Designing a minibinder against an EthD domain protein

The target was an EthD domain-containing protein from Brachybacterium endophyticum, and the binder was a helical protein of 68 residues.

Target sequence: MFPVSMASSVPQAWNASPRSTPWSNTCADSSAFRFRWVRRNPIRIPGAEPMYRMTILYPMPPDPIAFRHHYLEHHIPLAKKMKGLRRWRLHWLDDDPRDPSPWILVADLCTEDQDAMNRMLASPEGAAARADVATFATQPVQFLRGEEQEVDPS

Starting binder: QIDYSKLDLDKMSEDELVDLIIQARKEMEEAYEQGRDYSDLLASYYRIKNQLQRAEEKSEEIRRELLQ

The predicted pose of the binder on its target:
């Protein structure tokens, strides 16, 4: 008996622009420019320096059990070989049957700055981590990058 | 131990389908931990999810018609 998959033609075109970088899901030609407040260089505070973050959104996979175990048991040990990673947090998303999540996992990877992120991702270890992602995340993965800002909730 | 292939999902309420989804997830995790094959269970899990989606869509359609 075959599992009843959500039979969708997963359009690789959404995330595979002709010139996409290895950890990018954007078409560089799209300039649906939206005005945002652009911060000047943030004030550097020793020990609380804002970091550069790449957030990875993994879509809900056909087999969530296999996905979770591969990530924890294989991907994490492999990706830990990358140098420059300062913080790595996982947010395993709730999947309410009445309000199904389109995502299974949000991963936040932080480096000292954008140059450190680029060097880490371009390394042999970064290439190995990217290759592993392709083996277990067969649906389009979203990559979001930028400076992280901490807000004291007090 | 539920035999999901014998359930008449069309006759089950949305609450019952939610309970089945939660139970099937638990059973799949247990099977994985024990090294047991769960392919049929995974297929049943998606049958139940698809049934719940259809039931919710039908409920929303009826609500829209009543609000006309």
């Amino acid at each position: 008996m075959f599992p009843v998959s959500m039979a969708s033609s997963v359009p690789q075109a959404w995330n595979a622009s002709p010139r996409s970088t290895p950890w990018s899901n954007t078409c560089a030609d799209s300039s649906a420019f939206r005005f945002r407040w652009v911060r000047r260089n943030p004030i550097r505070i020793p020990g609380a320096e804002p970091m550069y973050r790449m957030t990875i959104l993994y879509p809900m996979p056909p087999d969530p059990i296999a996905f979770r175990h591969h990530y924890l048991e294989h991907h994490i040990p492999l990706a830990k070989k990358m140098k420059g990673l300062r913080r790595w947090r996982l947010h395993w998303l709730d999947d309410d049957p009445r309000d199904p999540s389109p995502w299974i996992l949000v991963a936040d990877l932080c480096t000292e700055d954008q140059d450190a992120m680029n060097r880490m991702l371009a390394s042999p270890e970064g290439a190995a981590a990217r290759a592993d992602v392709a083996t277990f995340a067969t649906q389009p993965v979203q990559f979001l990058r930028g400076e992280e800002q901490e807000v004291d909730p007090s | 131990q539920i035999d999901y292939s014998k359930l008449d999902l069309d006759k089950m309420s949305e609450d019952e389908l939610v309970d089945l989804i939660i139970q099937a997830r638990k059973e799949m995790e247990e099977a994985y931990e024990q090294g047991r094959d769960y392919s049929d269970l995974l297929a049943s899990y998606y049958r139940i999810k698809n049934q719940l989606q259809r039931a919710e869509e039908k409920s929303e359609e009826i609500r829209r018609e009543l609000l006309q």

The starting design covered two neighbouring patches on the target. One ran from P61 and P62 through D63 into a helix carrying I65 and H69. The other was a loop containing D95, P97 and R98. Both mixed charged groups with nonpolar surface. All structures and binding effects here were computed, with nothing measured in the lab. Each step was built on the best design so far and compared with it.

Step 1. The changes were A24->L/R25->Q/M28->Q, all in the binder's first helix. A24 had no steady contact, R25 lay against target D95 with a salt bridge and a backbone hydrogen bond, and M28 rested on target I65. When these were applied, predicted binding went down sharply, and no reliable pose emerged. Losing a charge pair and putting a polar amide against isoleucine could both have hurt.

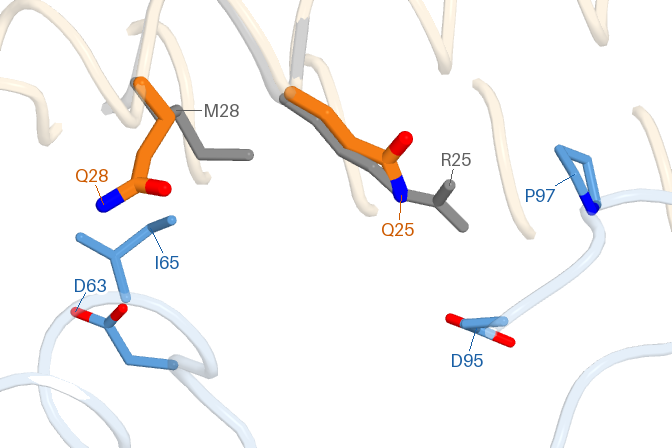
R25->Q/M28->Q overlaid on the starting pose near target D63, I65, D95 and P97, with old side chains gray, new ones orange and target residues blue. Here and below, any dashes link polar atoms that lie close in one sampled model; the description keeps to bonds found in a majority of the models.

Step 2. D15->G/I21->D/Y32->N also altered the first helix. D15 paired with target R98, I21 sat against P97, and Y32 covered I65 and H69. With these in place, the binder was expected to bind far worse, and its position became uncertain. Glycine cannot form a salt bridge, and two large nonpolar surfaces had become small and polar, so there were several plausible causes.

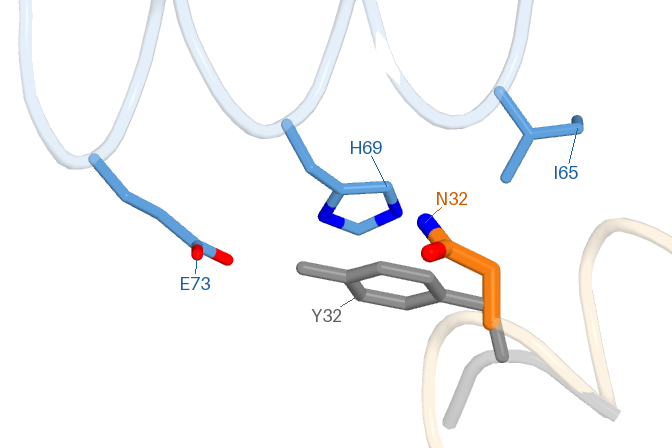
Y32->N overlaid on the starting pose beside target I65, H69 and E73.

Step 3. In Y32->V/Y38->K/A43->I, the first tyrosine lay on target I65 and H69. Y38, in the binder's loop, touched I65 and hydrogen-bonded to D63, while A43 had no regular partner. The predicted effect on binding was strongly negative, with no dependable pose. Removing both rings may have left I65 poorly covered.

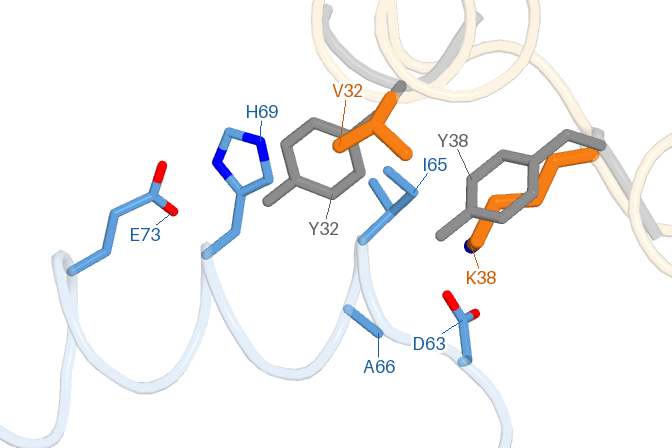
Y32->V/Y38->K overlaid on the starting pose around target D63, I65 and H69.

Step 4. V18->I/M28->F/L52->N replaced three nonpolar contacts: V18 with target P97 and R98, M28 with I65, and L52 with P97. Due to these changes, the modelled interaction was badly undermined, and the binder could not be placed reliably. The larger side chains may have crowded the fit, or asparagine may have suited proline poorly.

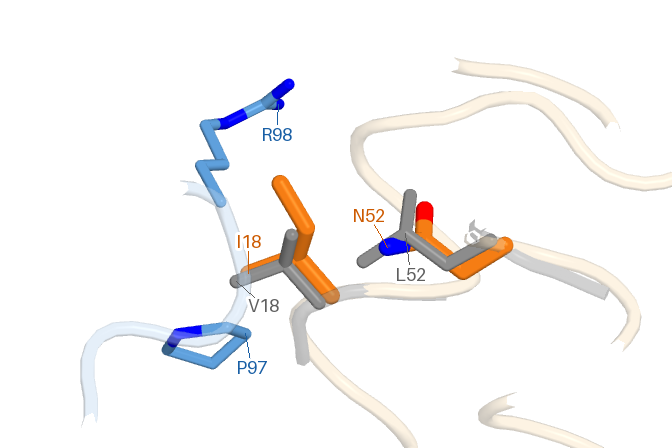
V18->I/L52->N overlaid on the starting pose near target P97 and R98.

Step 5. D40->M changed a residue in the binder's second helix that had no steady contact with the target. It yielded a binder predicted to grip far less firmly, without a trustworthy pose. The contacts did not explain this.

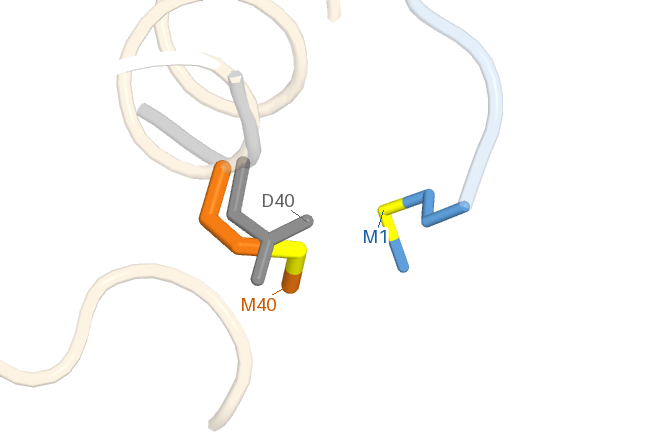
D40->M overlaid on the starting pose, with target M1.

Step 6. R25->K/A43->V/Y45->L replaced the arginine bound to target D95, an alanine with no lasting contact, and a tyrosine that grazed D95. Once these were made, computed binding fell steeply and no clear pose remained. Lysine kept the charge at position 25, but that alone was evidently not enough alongside the other two changes.

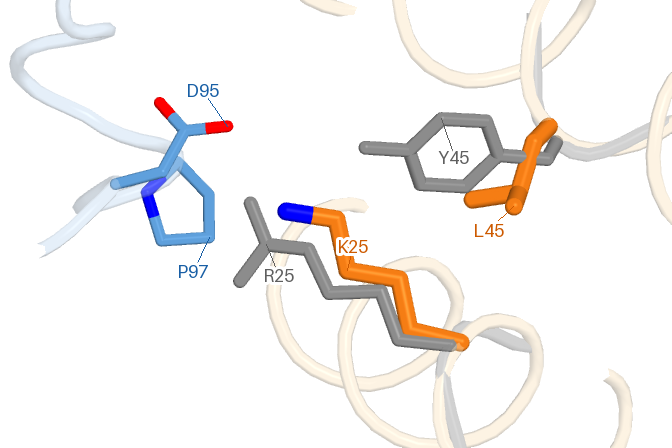
R25->K/Y45->L overlaid on the starting pose near target D95 and P97.

Step 7. E29->P replaced a first-helix glutamate that hydrogen-bonded to target H69. With proline there, the model suggested much weaker binding and gave no convincing pose. Proline lacks the backbone NH that a helix needs, so it may have distorted the stretch carrying M28 and Y32.

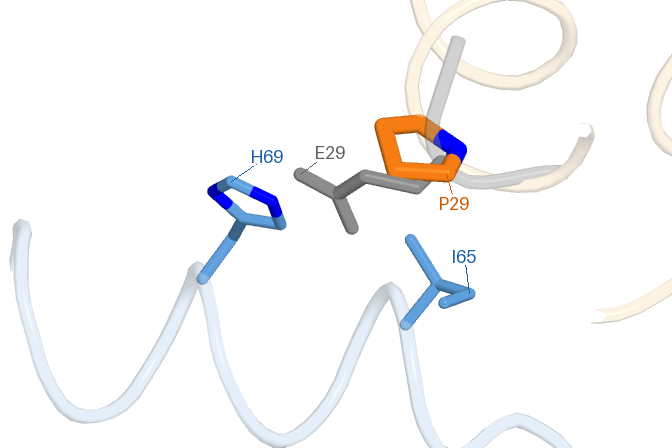
E29->P overlaid on the starting pose beside target I65 and H69.

Step 8. Y32->K changed only the tyrosine lying across target I65 and H69. Its effect on predicted binding was heavily negative, leaving the pose unresolved. A flexible, charged chain probably could not replace the ring's broad surface, a reading consistent with the asparagine and valine variants.

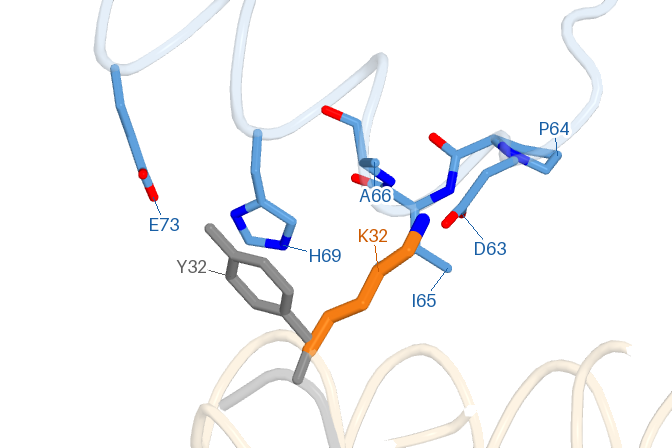
Y32->K overlaid on the starting pose among target residues including I65, H69 and E73.

Step 9. K49->I swapped a second-helix lysine that only brushed target D95. Due to this change, the predicted interaction was severely weakened, with no reliable placement. A positive charge near the acidic loop may have helped, though so light a contact hardly explained so large a drop.

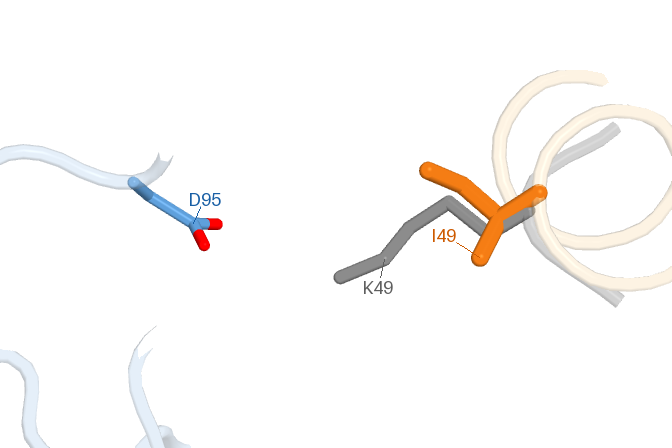
K49->I overlaid on the starting pose near target D95.

Step 10. E29->K reversed the charge of the residue bonded to target H69. The resulting binder was expected to hold on far less firmly, and it had no settled pose. A positive side chain may have been a poor neighbour for the histidine.

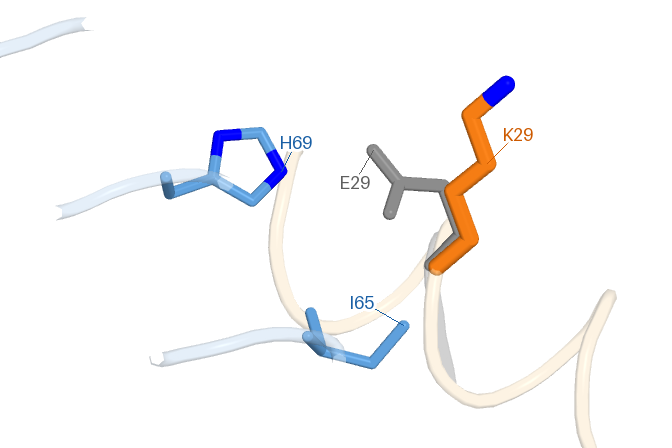
E29->K overlaid on the starting pose beside target I65 and H69.

Step 11. E14->D shortened a first-helix glutamate that formed a salt bridge with target R98. When it was applied, predicted binding went down. The binder took a different pose, in which D14 just grazed target S31. Aspartate may have lacked the reach to support the original arrangement. The starting binder remained the best design so far.

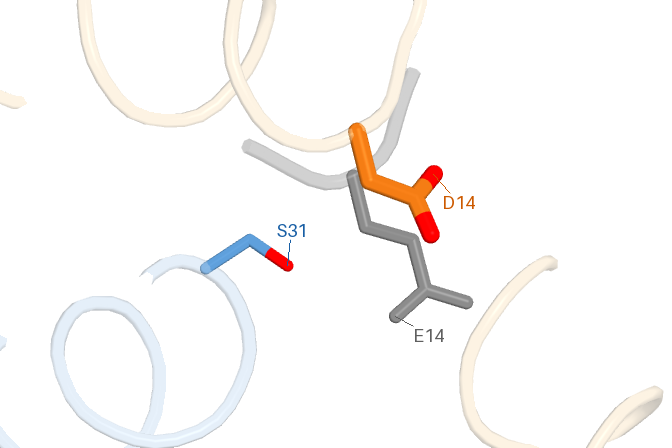
E14->D near target S31, with the old binder overlaid on the new pose.

Step 12. D15->N/E29->V/Y46->R altered the salt bridge to target R98, the hydrogen bond to H69, and a second-helix tyrosine that lay on P62 and bonded to the backbone of P61 and P62. With all three, the binder was predicted to bind about the same, and they were not kept. N15 hydrogen-bonded to R98, V29 brushed I65, and R46 still rested on P62. Binder K49 gained a salt bridge to D95 as R25 stopped packing there, so gains may have offset losses. The H69 bond was dispensable here, suggesting that steps 7 and 10 had more to do with the incoming proline and lysine.

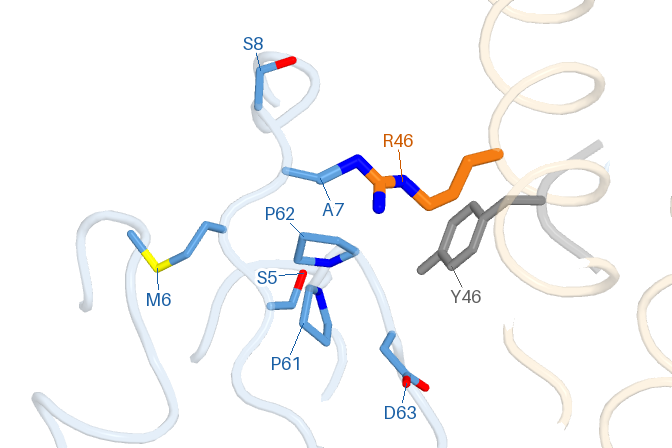
Y46->R near target P61, P62 and D63.

Step 13. In I22->Y/R25->F/Y46->N, the isoleucine had only grazed target P97, the arginine had held D95, and the tyrosine had gripped P61 and P62. The predicted effect was positive, and this became the best design so far. The pose shifted: Y22 lay on P97, F25 packed against P64 and I65, and N46 hydrogen-bonded to the P62 backbone. Binder E29 gained packing on I65 and K49 paired with D95, while Y38 lost its packing on I65 and L52 its packing on P97. Aromatic rings stack well on prolines, which may explain the gain, although no single change could be credited.

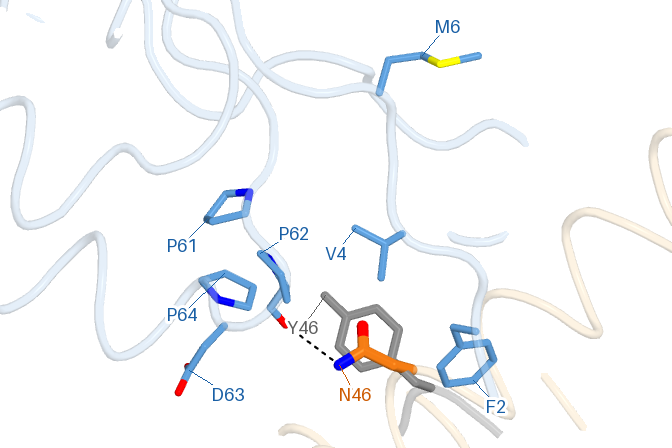
Y46->N near target P61, P62, D63 and P64.

Step 14. Y45->W/L52->N/K58->M changed the second helix of that new design. Y45 lightly touched target P62 and P64, L52 skimmed P97, and K58 had no steady partner. Due to this set, the modelled interaction was weakened, and the changes were dropped. W45 packed on P64 and N52 bonded to the P97 backbone, while binder Y32 gained a hydrogen bond to H69 and Y38 returned to I65. However, E14 lost its salt bridge to R98 and E29 its packing on I65. The contacts gave no clear reason for the net decline.

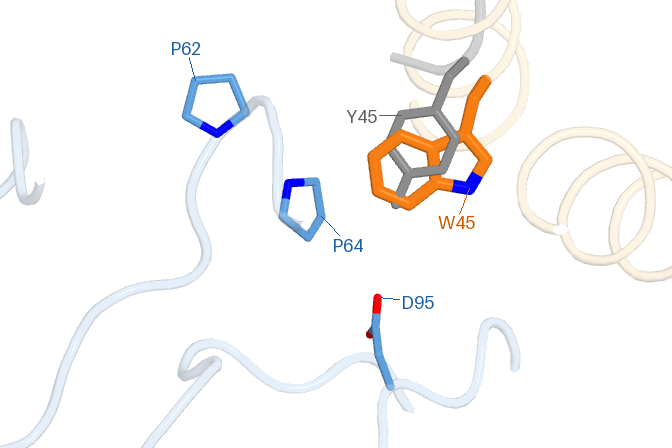
Y45->W near target P62, P64 and D95.

Step 15. I21->Y/L42->H/N50->V replaced residues that rested on target P97, lay against D63, and brushed F2 and P3, respectively. This yielded a binder predicted to grip much less firmly, with no credible pose. Two rings may have been awkward fits in sites that held aliphatic side chains.

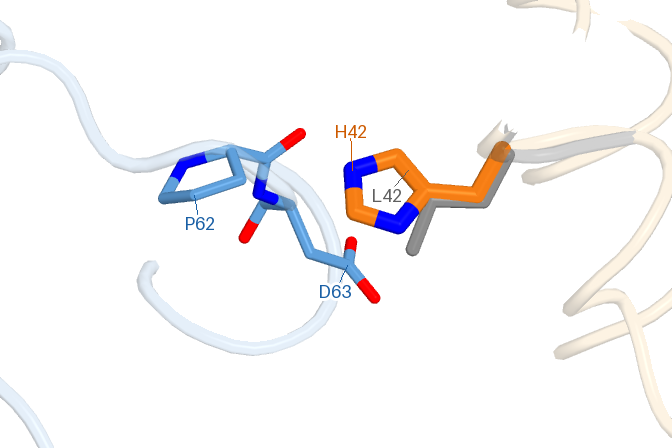
L42->H overlaid on the earlier design's pose beside target P62 and D63.

Step 16. E61->A removed a second-helix charge with no regular target contact. When it was applied, computed binding stayed about flat, and the change was not kept. A61 made no steady contact either, as would suit a position away from the interface.

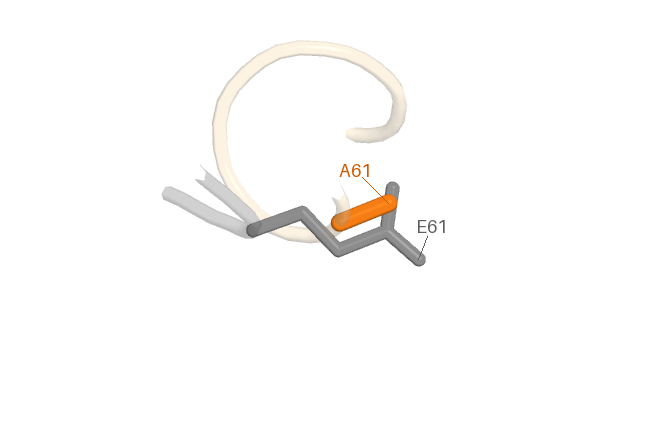
E61->A, with no target residue close enough to be drawn.

Step 17. A24->I enlarged a first-helix residue that had no steady contact with the target. With it in place, the binder was expected to bind better, and the change was kept. I24 itself still had no steady contact, but the pose shifted. Y22 gained a hydrogen bond to target D96, N46 packed on P62, and L52 returned to P97, while the binder's E14 and K49 lost their salt bridges. The effect was probably indirect, perhaps through packing within the binder. Leucine here had accompanied a drop in step 1, but with two other changes and a different parent.

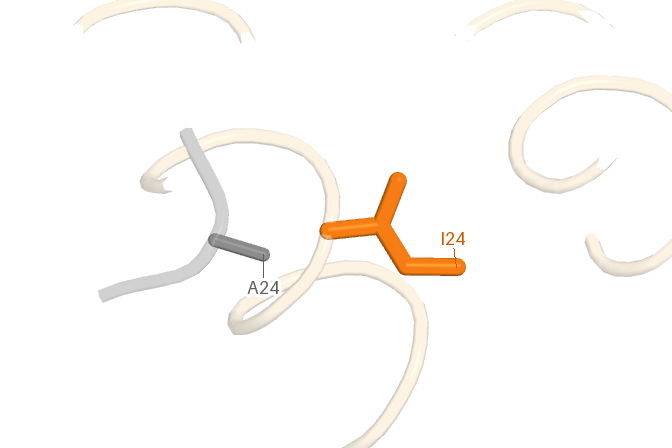
A24->I, with no target residue near enough to be shown.

The best design overall carried I22->Y/A24->I/R25->F/Y46->N. It was predicted to bind far better than the start, with a confidently modelled interface.

Final binder: QIDYSKLDLDKMSEDELVDLIYQIFKEMEEAYEQGRDYSDLLASYNRIKNQLQRAEEKSEEIRRELLQ

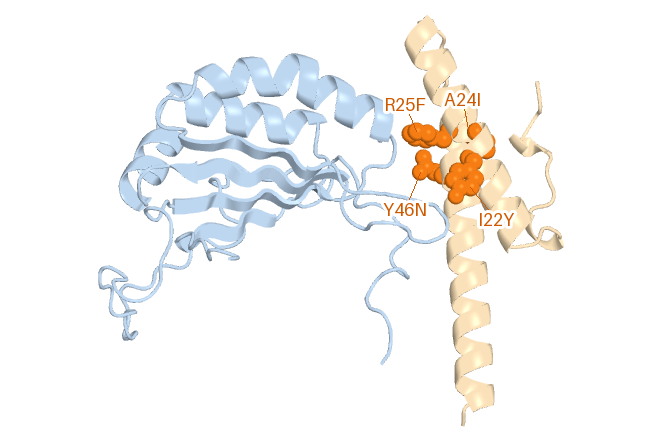
The final complex, with the target pale blue, the binder pale orange and side chains that differ from the start as orange spheres.

For this target, the predictions favored nonpolar cover on both patches. Binder V18, I21, Y22 and L52 surrounded target P97, while F25, M28, E29 and Y32 gathered on I65, with F25 also reaching P64. Aromatic rings suited positions 22, 25 and 32, and the case was clearest at 32, where every replacement tried came with a steep predicted loss. Beside target D63, the best design kept a leucine at 42, and isoleucine at 24 seemed to help indirectly.

The favored polar contacts were an acid at binder position 15 for target R98, tyrosine hydrogen bonds from 22 to D96 and from 38 to D63, and a small amide at 46 for the P62 backbone. The best design needed no salt bridge to D95. The predictions argued against lysine at 32, proline or lysine at 29 and, more tentatively, polar replacements at 21, 28 and 52. They also disfavored E14->D, D40->M and K49->I in the starting design, so even positions with little or no contact were not always free to change.